# Designing a nanobody against a PDZ and LIM domain protein

The target was PDZ and LIM domain protein 4-like, from Bombus.

Target sequence: MDVDIKLSRSSNQAWGFRLSGGADFSFPMTVVRVSLGGLADQAGLKAGDIVTKVNGEAIQHLRHCEVRERLVNSGNEIMLSVVRNLKFKRAV

Starting nanobody, numbered sequentially along the chain: DVQLVESGGGLVQPGGSLRLSCAASESVIRRYFMAWYRQGPGEQRELVAVIAKDGNTGYADSVKGRFTISRDNAKNMVYLLMSNLRPEDTAVYYCNRLAYGPWGQGTQVTVSS

The two are predicted to dock like this:
């Protein structure tokens, strides 16, 4: 089930999450770290979440850098749609 | 756009097995993460398995060890081998490009004694 996580920030504030994956990887865009107490943590984002959409638009066809560019271009408000409770093998 | 047609569903007893197939209209599926979702009665659609273009896989905890996703890029096919089926696996199963693009009609799997 997709979960929508909305993040809002002041300028220069870190979101508090790190991504890995994308169309150029062997696994989809995935949250690999969430800083305890940060904005992403407070909004309910969790490590292991697979990102399927950014601001309502599908991103699974985008390379890692293209997803990051879309996030940067969204400024201080973003919505992430994520899928939870699916474990991908990362060794390959 | 890419058309996806699911097949292989049916009625099966608990502990049984089924192999679902997903036929794609174009070879473009070899460039995507491909996924199986399911939707049980009165439930929201949930992701159960994902396969990357290089064959790496991911599974929901509820099906790990019982379901195997695979792909045959030469035939534009994606498969879901379901083993040791349980009544809670009863659902319409859908193949999709990880929530990208339109959904097919799905194929019904019913697990009942």
């Amino acid at each position: 089930m997709d979960v929508d996580i909305k993040l809002s920030r002041s300028s220069n504030q870190a979101w508090g999450f790190r991504l890995s994956g994308g169309a150029d990887f062997s696994f989809p865009m995935t949250v690999v770290r969430v800083s305890l107490g940060g904005l992403a943590d407070q909004a309910g984002l969790k490590a292991g979440d697979i990102v399927t959409k950014v601001n309502g638009e599908a991103i699974q066809h985008l390379r890692h850098c293209e997803v990051r560019e879309r996030l940067v271009n969204s400024g201080n408000e973003i919505m992430l749609s994520v899928v939870r409770n699916l474990k991908f093998k990362r060794a390959v | 756009d890419v058309q996806l047609v699911e097949s292989g569903g049916g009625l099966v007893q608990p502990g049984g097995s089924l192999r679902l197939s997903c036929a794609a209209s174009e070879s473009v599926i070899r460039r995507y993460f491909m996924a199986w979702y399911r939707q049980g009665p009165g439930e929201q659609r949930e992701l159960v398995a994902v396969i990357a273009k290089d064959g790496n896989t991911g599974y929901a905890d509820s099906v790990k060890g019982r379901f195997t996703i695979s792909r045959d890029n030469a035939k534009n096919m994606v498969y879901l081998l379901m083993s040791n089926l349980r009544p809670e696996d009863t659902a319409v199963y859908y193949c999709n490009r990880l929530a990208y693009g339109p959904w097919g009609q799905g194929t019904q799997v019913t697990v009942s004694s």

All structures here were modelled, and every statement about binding is a prediction drawn from them, not a measurement.

Round 1. The thing to know about F33Y with L98Y is that it greatly weakened predicted binding relative to the starting design, the first baseline. Binder F33 in CDR1 had rested on target G22, S26, F27 and P28, and L98 in CDR3 on target P28 and Q60. The variant had no reliable pose. The tyrosines may have crowded the surface around P28, though neither could be blamed alone.

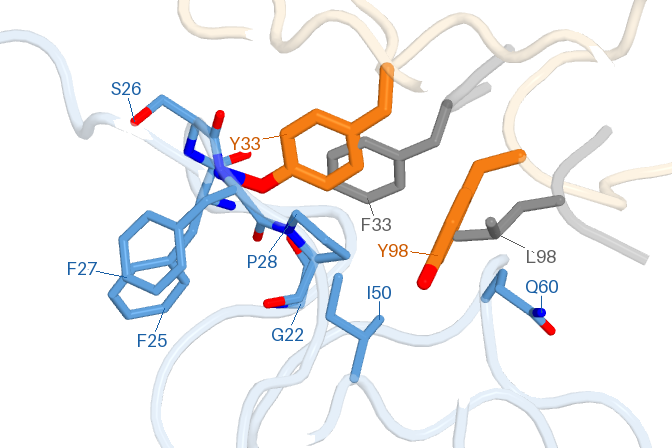
F33Y and L98Y near target G22, S26, F27, P28 and Q60, with old side chains gray, new ones orange and target residues blue. In every panel, a dashed line is a polar contact in that particular model; only those that persist from model to model count as bonds in the text.

Round 2. For the N56D, G58D variant, predicted affinity fell far below the baseline. In CDR2, N56 had hydrogen-bonded to the backbone of target S26 and K89 and leaned on F88, while G58 grazed target L86, K87 and F88. No convincing complex emerged. Aspartate lacks asparagine's side-chain hydrogen-bond donor, and charge beside hydrophobic residues could also have been costly.

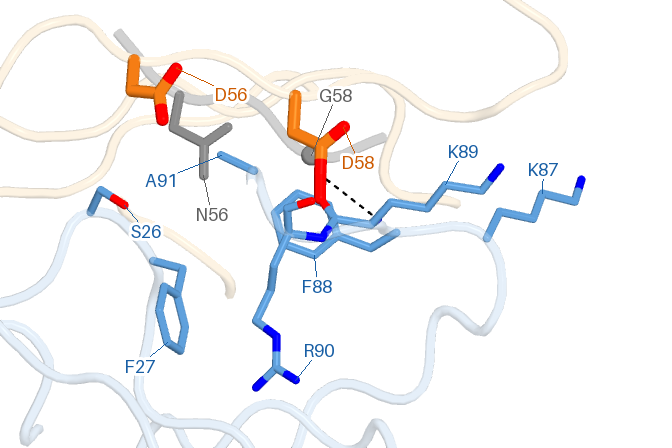
N56D and G58D near target S26, K87, F88 and K89.

Round 3. F33L with R97I was assessed next, and its predicted binding was much weaker than the baseline's. The modelling could not place this variant with confidence. Leucine may have covered target G22 and S26 to P28 less well than the flat ring. CDR3 residue R97 had bonded to target Q60 through its own backbone, so any effect of isoleucine was harder to explain.

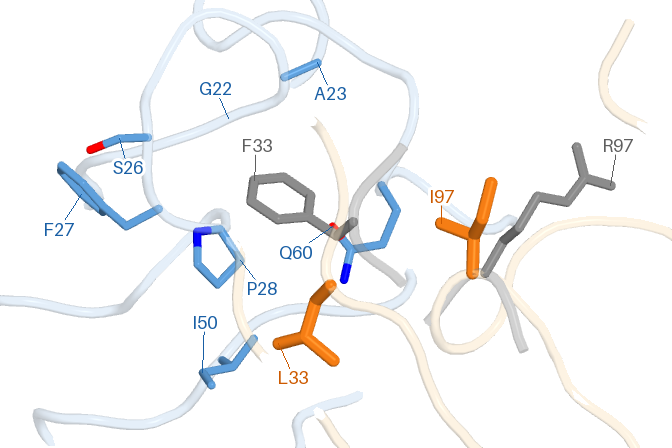
F33L and R97I near target G22, S26, F27, P28 and Q60.

Round 4. In terms of predicted binding, F33I with R97H made the binder far inferior to the baseline. The same positions, facing the target's G22 to P28 loop and Q60, had been changed, and again no dependable pose resulted. Branched isoleucine was plausibly a poor stand-in for phenylalanine, but the histidine's share was unknown.

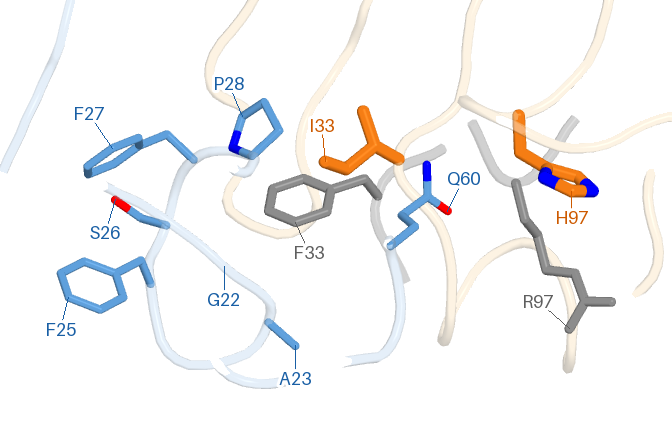
F33I and R97H near target G22, S26, F27, P28 and Q60.

Round 5. The predicted binding call for T57A with Y100F was essentially no change, and the baseline stayed. In CDR2, T57 had formed a backbone hydrogen bond with target K89, whereas A57 only brushed target K87 to K89. In CDR3, F100 kept the tyrosine's contact with target A58 and H61 but lost Q60. The tyrosine hydroxyl therefore seemed dispensable.

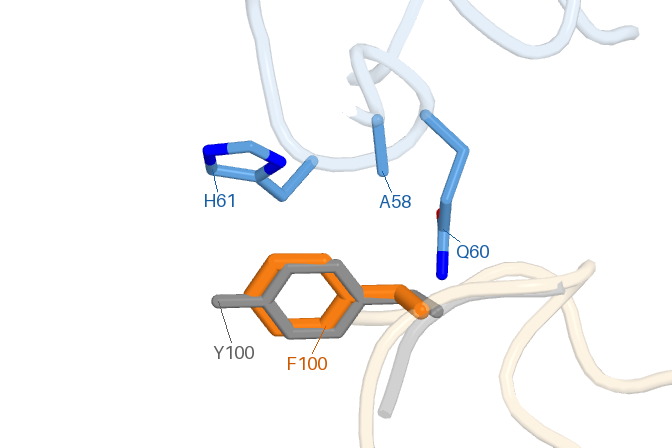
Y100F near target A58, Q60 and H61.

Round 6. Y32N with G58M rendered the binder less sticky toward the target in the model. In CDR1, N32 hydrogen-bonded to target Q60, which the tyrosine had lain against. M58 reached well beyond glycine, onto target P28, I50 and L86 to F88, and binder Y59 gained contact with target K89. However, binder V50 lost target L86 and F88, suggesting that methionine displaced existing packing.

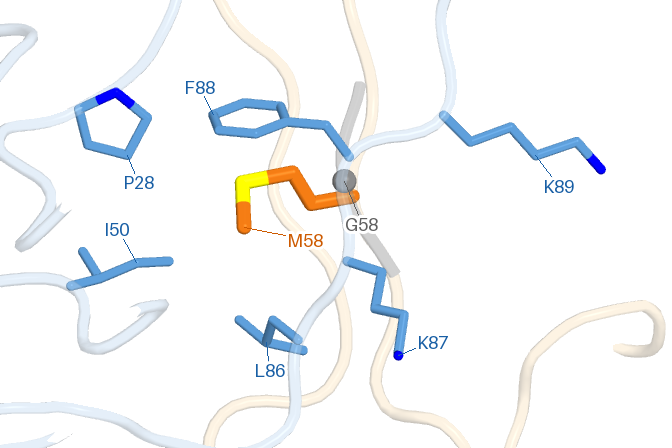
G58M near target P28, I50, L86, K87 and F88.

Round 7. The thing to know about G58Y with Y59H is that it sharply weakened the predicted interaction. G58 had sat lightly against target L86 to F88, and its CDR2 neighbor Y59 had paired backbone to backbone with target K87. No trustworthy pose remained. A ring in place of glycine may have kept the backbones apart, although histidine could have contributed.

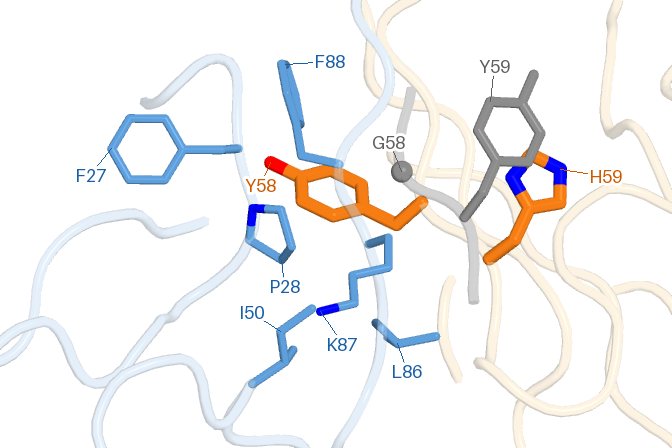
G58Y and Y59H near target L86, K87 and F88.

Round 8. For the F33I, D54G variant, predicted affinity dropped steeply from the baseline, with no well-defined complex. Both F33 and the CDR2 residue D54 had touched target S26. Losing the ring and the aspartate side chain together may have left that target loop poorly supported.

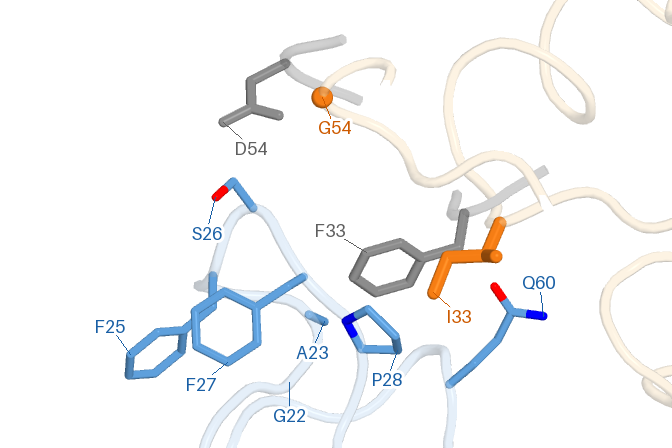
F33I and D54G near target G22, S26, F27 and P28.

Round 9. D54R with Y100K came under assessment, and its predicted binding was far weaker than the baseline's. D54 had lain against target S26, and Y100 against target A58, Q60 and H61. The variant's placement was uncertain. Added positive charge may have been unwelcome on a target presenting K87, K89 and R90 near CDR2.

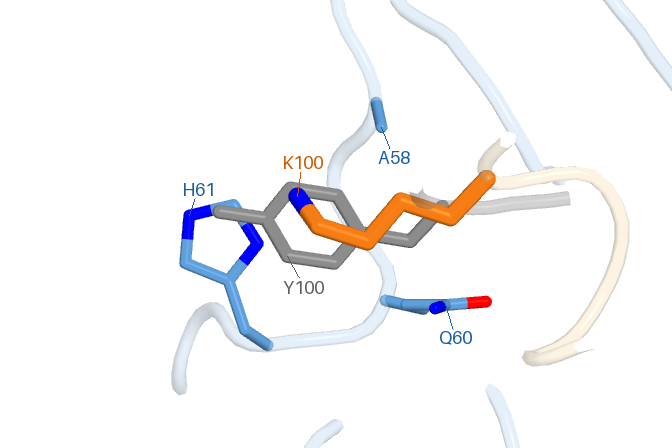
Y100K near target A58, Q60 and H61.

Round 10. In terms of predicted binding, V50A with Y100M made the binder superior to the baseline, and both were carried forward. In CDR2, A50 still touched target L86 and F88, as valine had, and M100 kept the tyrosine's contact with target A58, Q60 and H61. These unchanged partners did not explain the gain. A smaller residue at 50 and a flexible one at 100 may simply have fitted better.

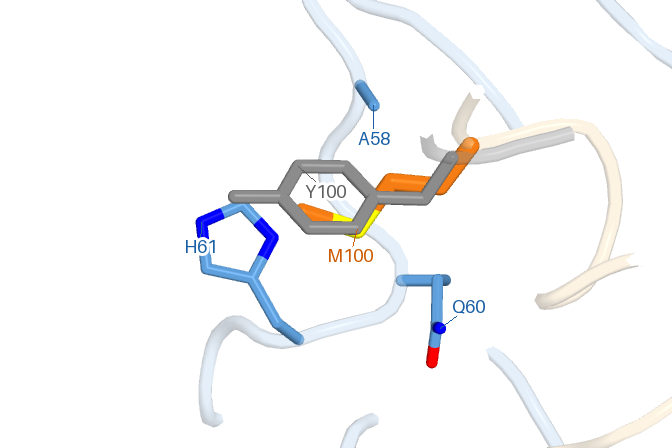
Y100M near target A58, Q60 and H61.

Round 11. The predicted binding call for A52D with N56I was a large loss against the new baseline. Both CDR2 residues had contacted target S26, with N56 hydrogen-bonding to its backbone. The variant found no credible pose. Isoleucine's side chain cannot form that bond, and aspartate may have been too large or polar for the alanine's place.

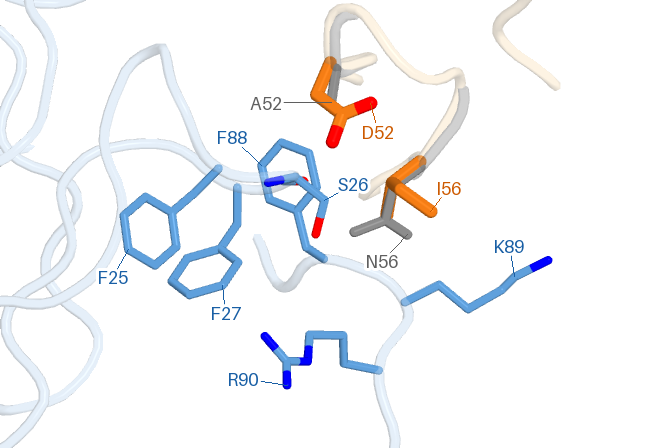
A52D and N56I, laid onto the earlier design's pose, near target S26, F27, F88 and K89.

Round 12. K53M with N56D left the binder much less sticky in the prediction, and its position on the target was unresolved. In CDR2, K53 had hydrogen-bonded to the backbone of target A23, and N56 to that of target S26. Neither new side chain can donate to a backbone carbonyl, a plausible reason for the loss.

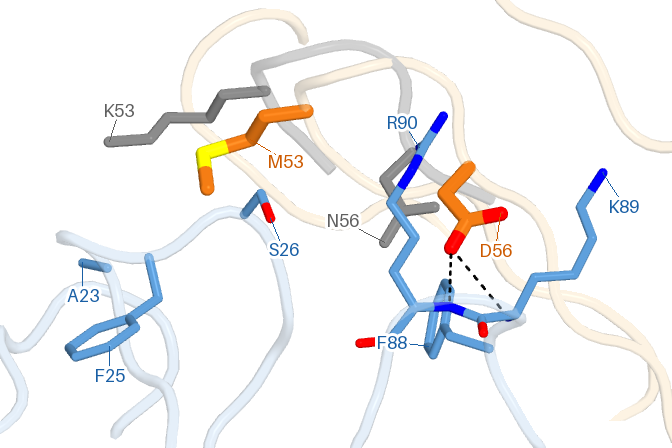
K53M and N56D near target A23, F25, S26 and F88.

Round 13. The thing to know about Y32Q with Y59I is that it strengthened the predicted interaction, so both joined the baseline. Y32 had rested on target Q60 and H61, but Q32 merely skimmed H61. I59 lost the backbone bond to target K87 and only grazed target N85 to K87. Binder T57 and R97 also lost their bonds to target K89 and Q60, while framework D61 gained a backbone bond with target N85. With so much contact lost, the gain had no clear structural explanation.

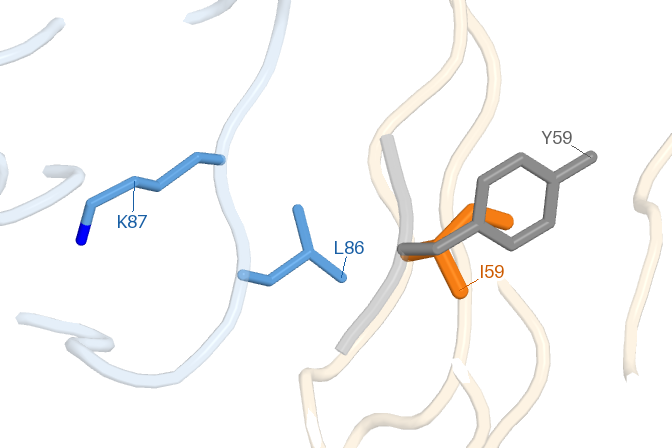
Y59I near target L86 and K87.

Round 14. For the Q32L, R97K variant, predicted affinity fell relative to the baseline. L32 brushed target Q60 and H61, little more than glutamine had done, and K97 settled against target Q60 where arginine had held no lasting contact. The contacts did not account for the decline.

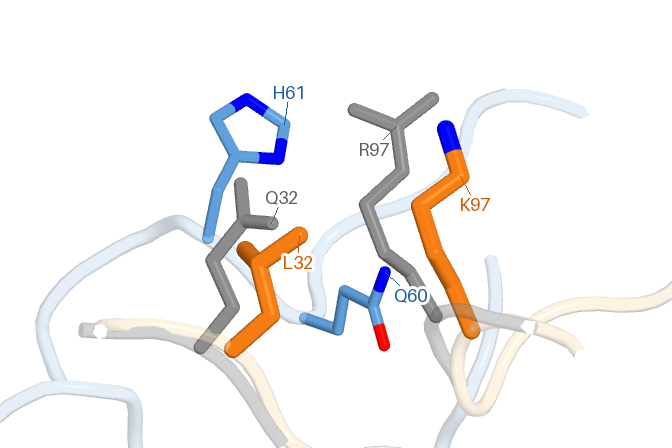
Q32L and R97K near target Q60 and H61.

Round 15. F33L with A50V was examined, and its predicted binding was far weaker than the baseline's. L33 kept target P28 and made a backbone bond to Q60, but gave up G22, S26 and F27. V50 touched target L86 as well as the alanine's partner, F88. Binder N56 gained target F88 but lost its bond to K89, and binder R97 regained its bond to target Q60. Binder L98 and A99 came away from target P28 and T52, respectively. Poorer coverage of the target loop was a likely cause, though restoring valine may also have mattered.

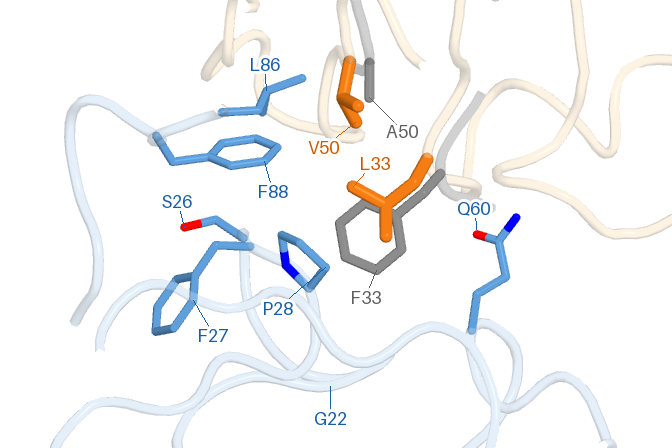
F33L and A50V near target G22, S26, F27, P28, L86 and F88.

Round 16. In terms of predicted binding, T57E with I59L made the binder superior to the baseline, and both were kept. Their predecessors had only skimmed the target. E57 now lay against target K89, forming a backbone bond and a salt bridge, and L59 restored the backbone bond to target K87. Binder D54 gained a salt bridge with target R90, while N56 met target F88 and moved its bond from the K89 backbone to that of R90. Backbone pairing and complementary charge probably worked together.

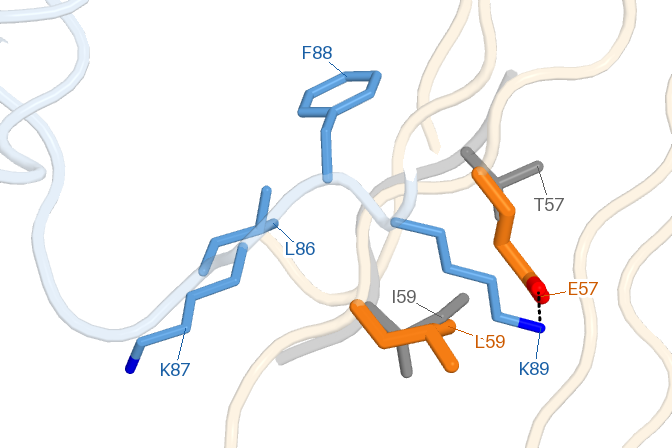
T57E and I59L near target L86, K87, F88 and K89.

Round 17. The predicted binding call for A52L with L98R was a heavy loss, with no reliable pose. A52 had fitted against target S26, and L98 against target P28 and Q60. Leucine may have overfilled the first site, while arginine brought charge toward a nonpolar proline ring.

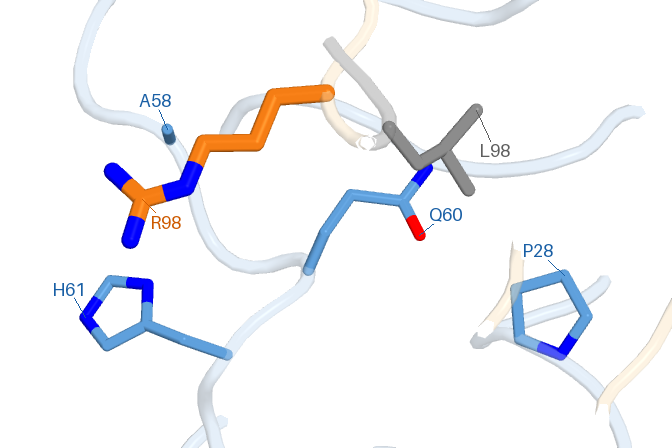
L98R near target P28, A58, Q60 and H61.

Round 18. N56S with L59Y rendered the binder far less sticky in the model, which gave no settled complex. N56 had bonded to the backbone of target S26 and R90 and packed against F88 and R90, while L59 paired with target K87. Tyrosine at 59 had made that same pairing in the starting design, so suspicion fell mainly on serine, perhaps too short to span the asparagine's partners.

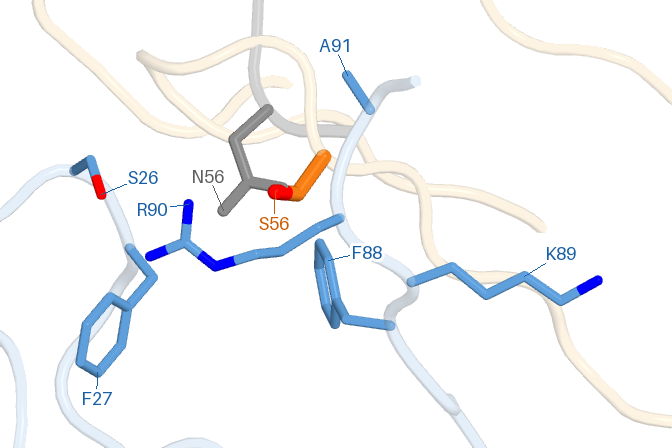
N56S near target S26, F88, K89 and R90.

The best design came from round 16. It carried Y32Q, V50A, T57E, Y59L and Y100M, had a confidently modelled interface, and was predicted to bind far better than the starting nanobody.

Final sequence: DVQLVESGGGLVQPGGSLRLSCAASESVIRRQFMAWYRQGPGEQRELVAAIAKDGNEGLADSVKGRFTISRDNAKNMVYLLMSNLRPEDTAVYYCNRLAMGPWGQGTQVTVSS

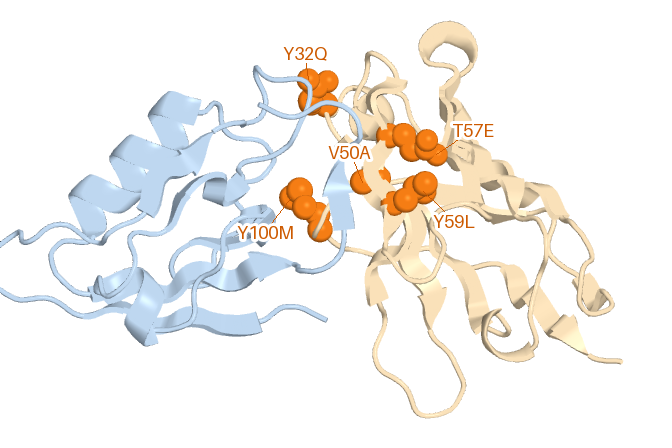
The final complex, with the target pale blue, the binder pale orange and side chains that differ from the start as orange spheres.

What the predictions favored on this target had to be inferred from paired substitutions, so no single position was proven decisive. Against the target's G22 to P28 loop, they favored phenylalanine at binder position 33, a small alanine at 52, and asparagine at 56 bridging to the backbone near target R90. Along target N85 to R90, they favored backbone pairing through binder E57, L59 and D61, with acidic side chains at 54 and 57 meeting target R90 and K89. Hydrophobic contact completed the interface: framework L47 on target V83 and L86, a small A50 on target F88, L98 on target P28 and Q60, and M100 on target A58 and Q60.

The predictions argued against replacing binder F33 or N56, enlarging A52 or G58, removing the acid at 54, and placing positive charge at 98 or 100. Additional contacts alone did not guarantee better predicted binding.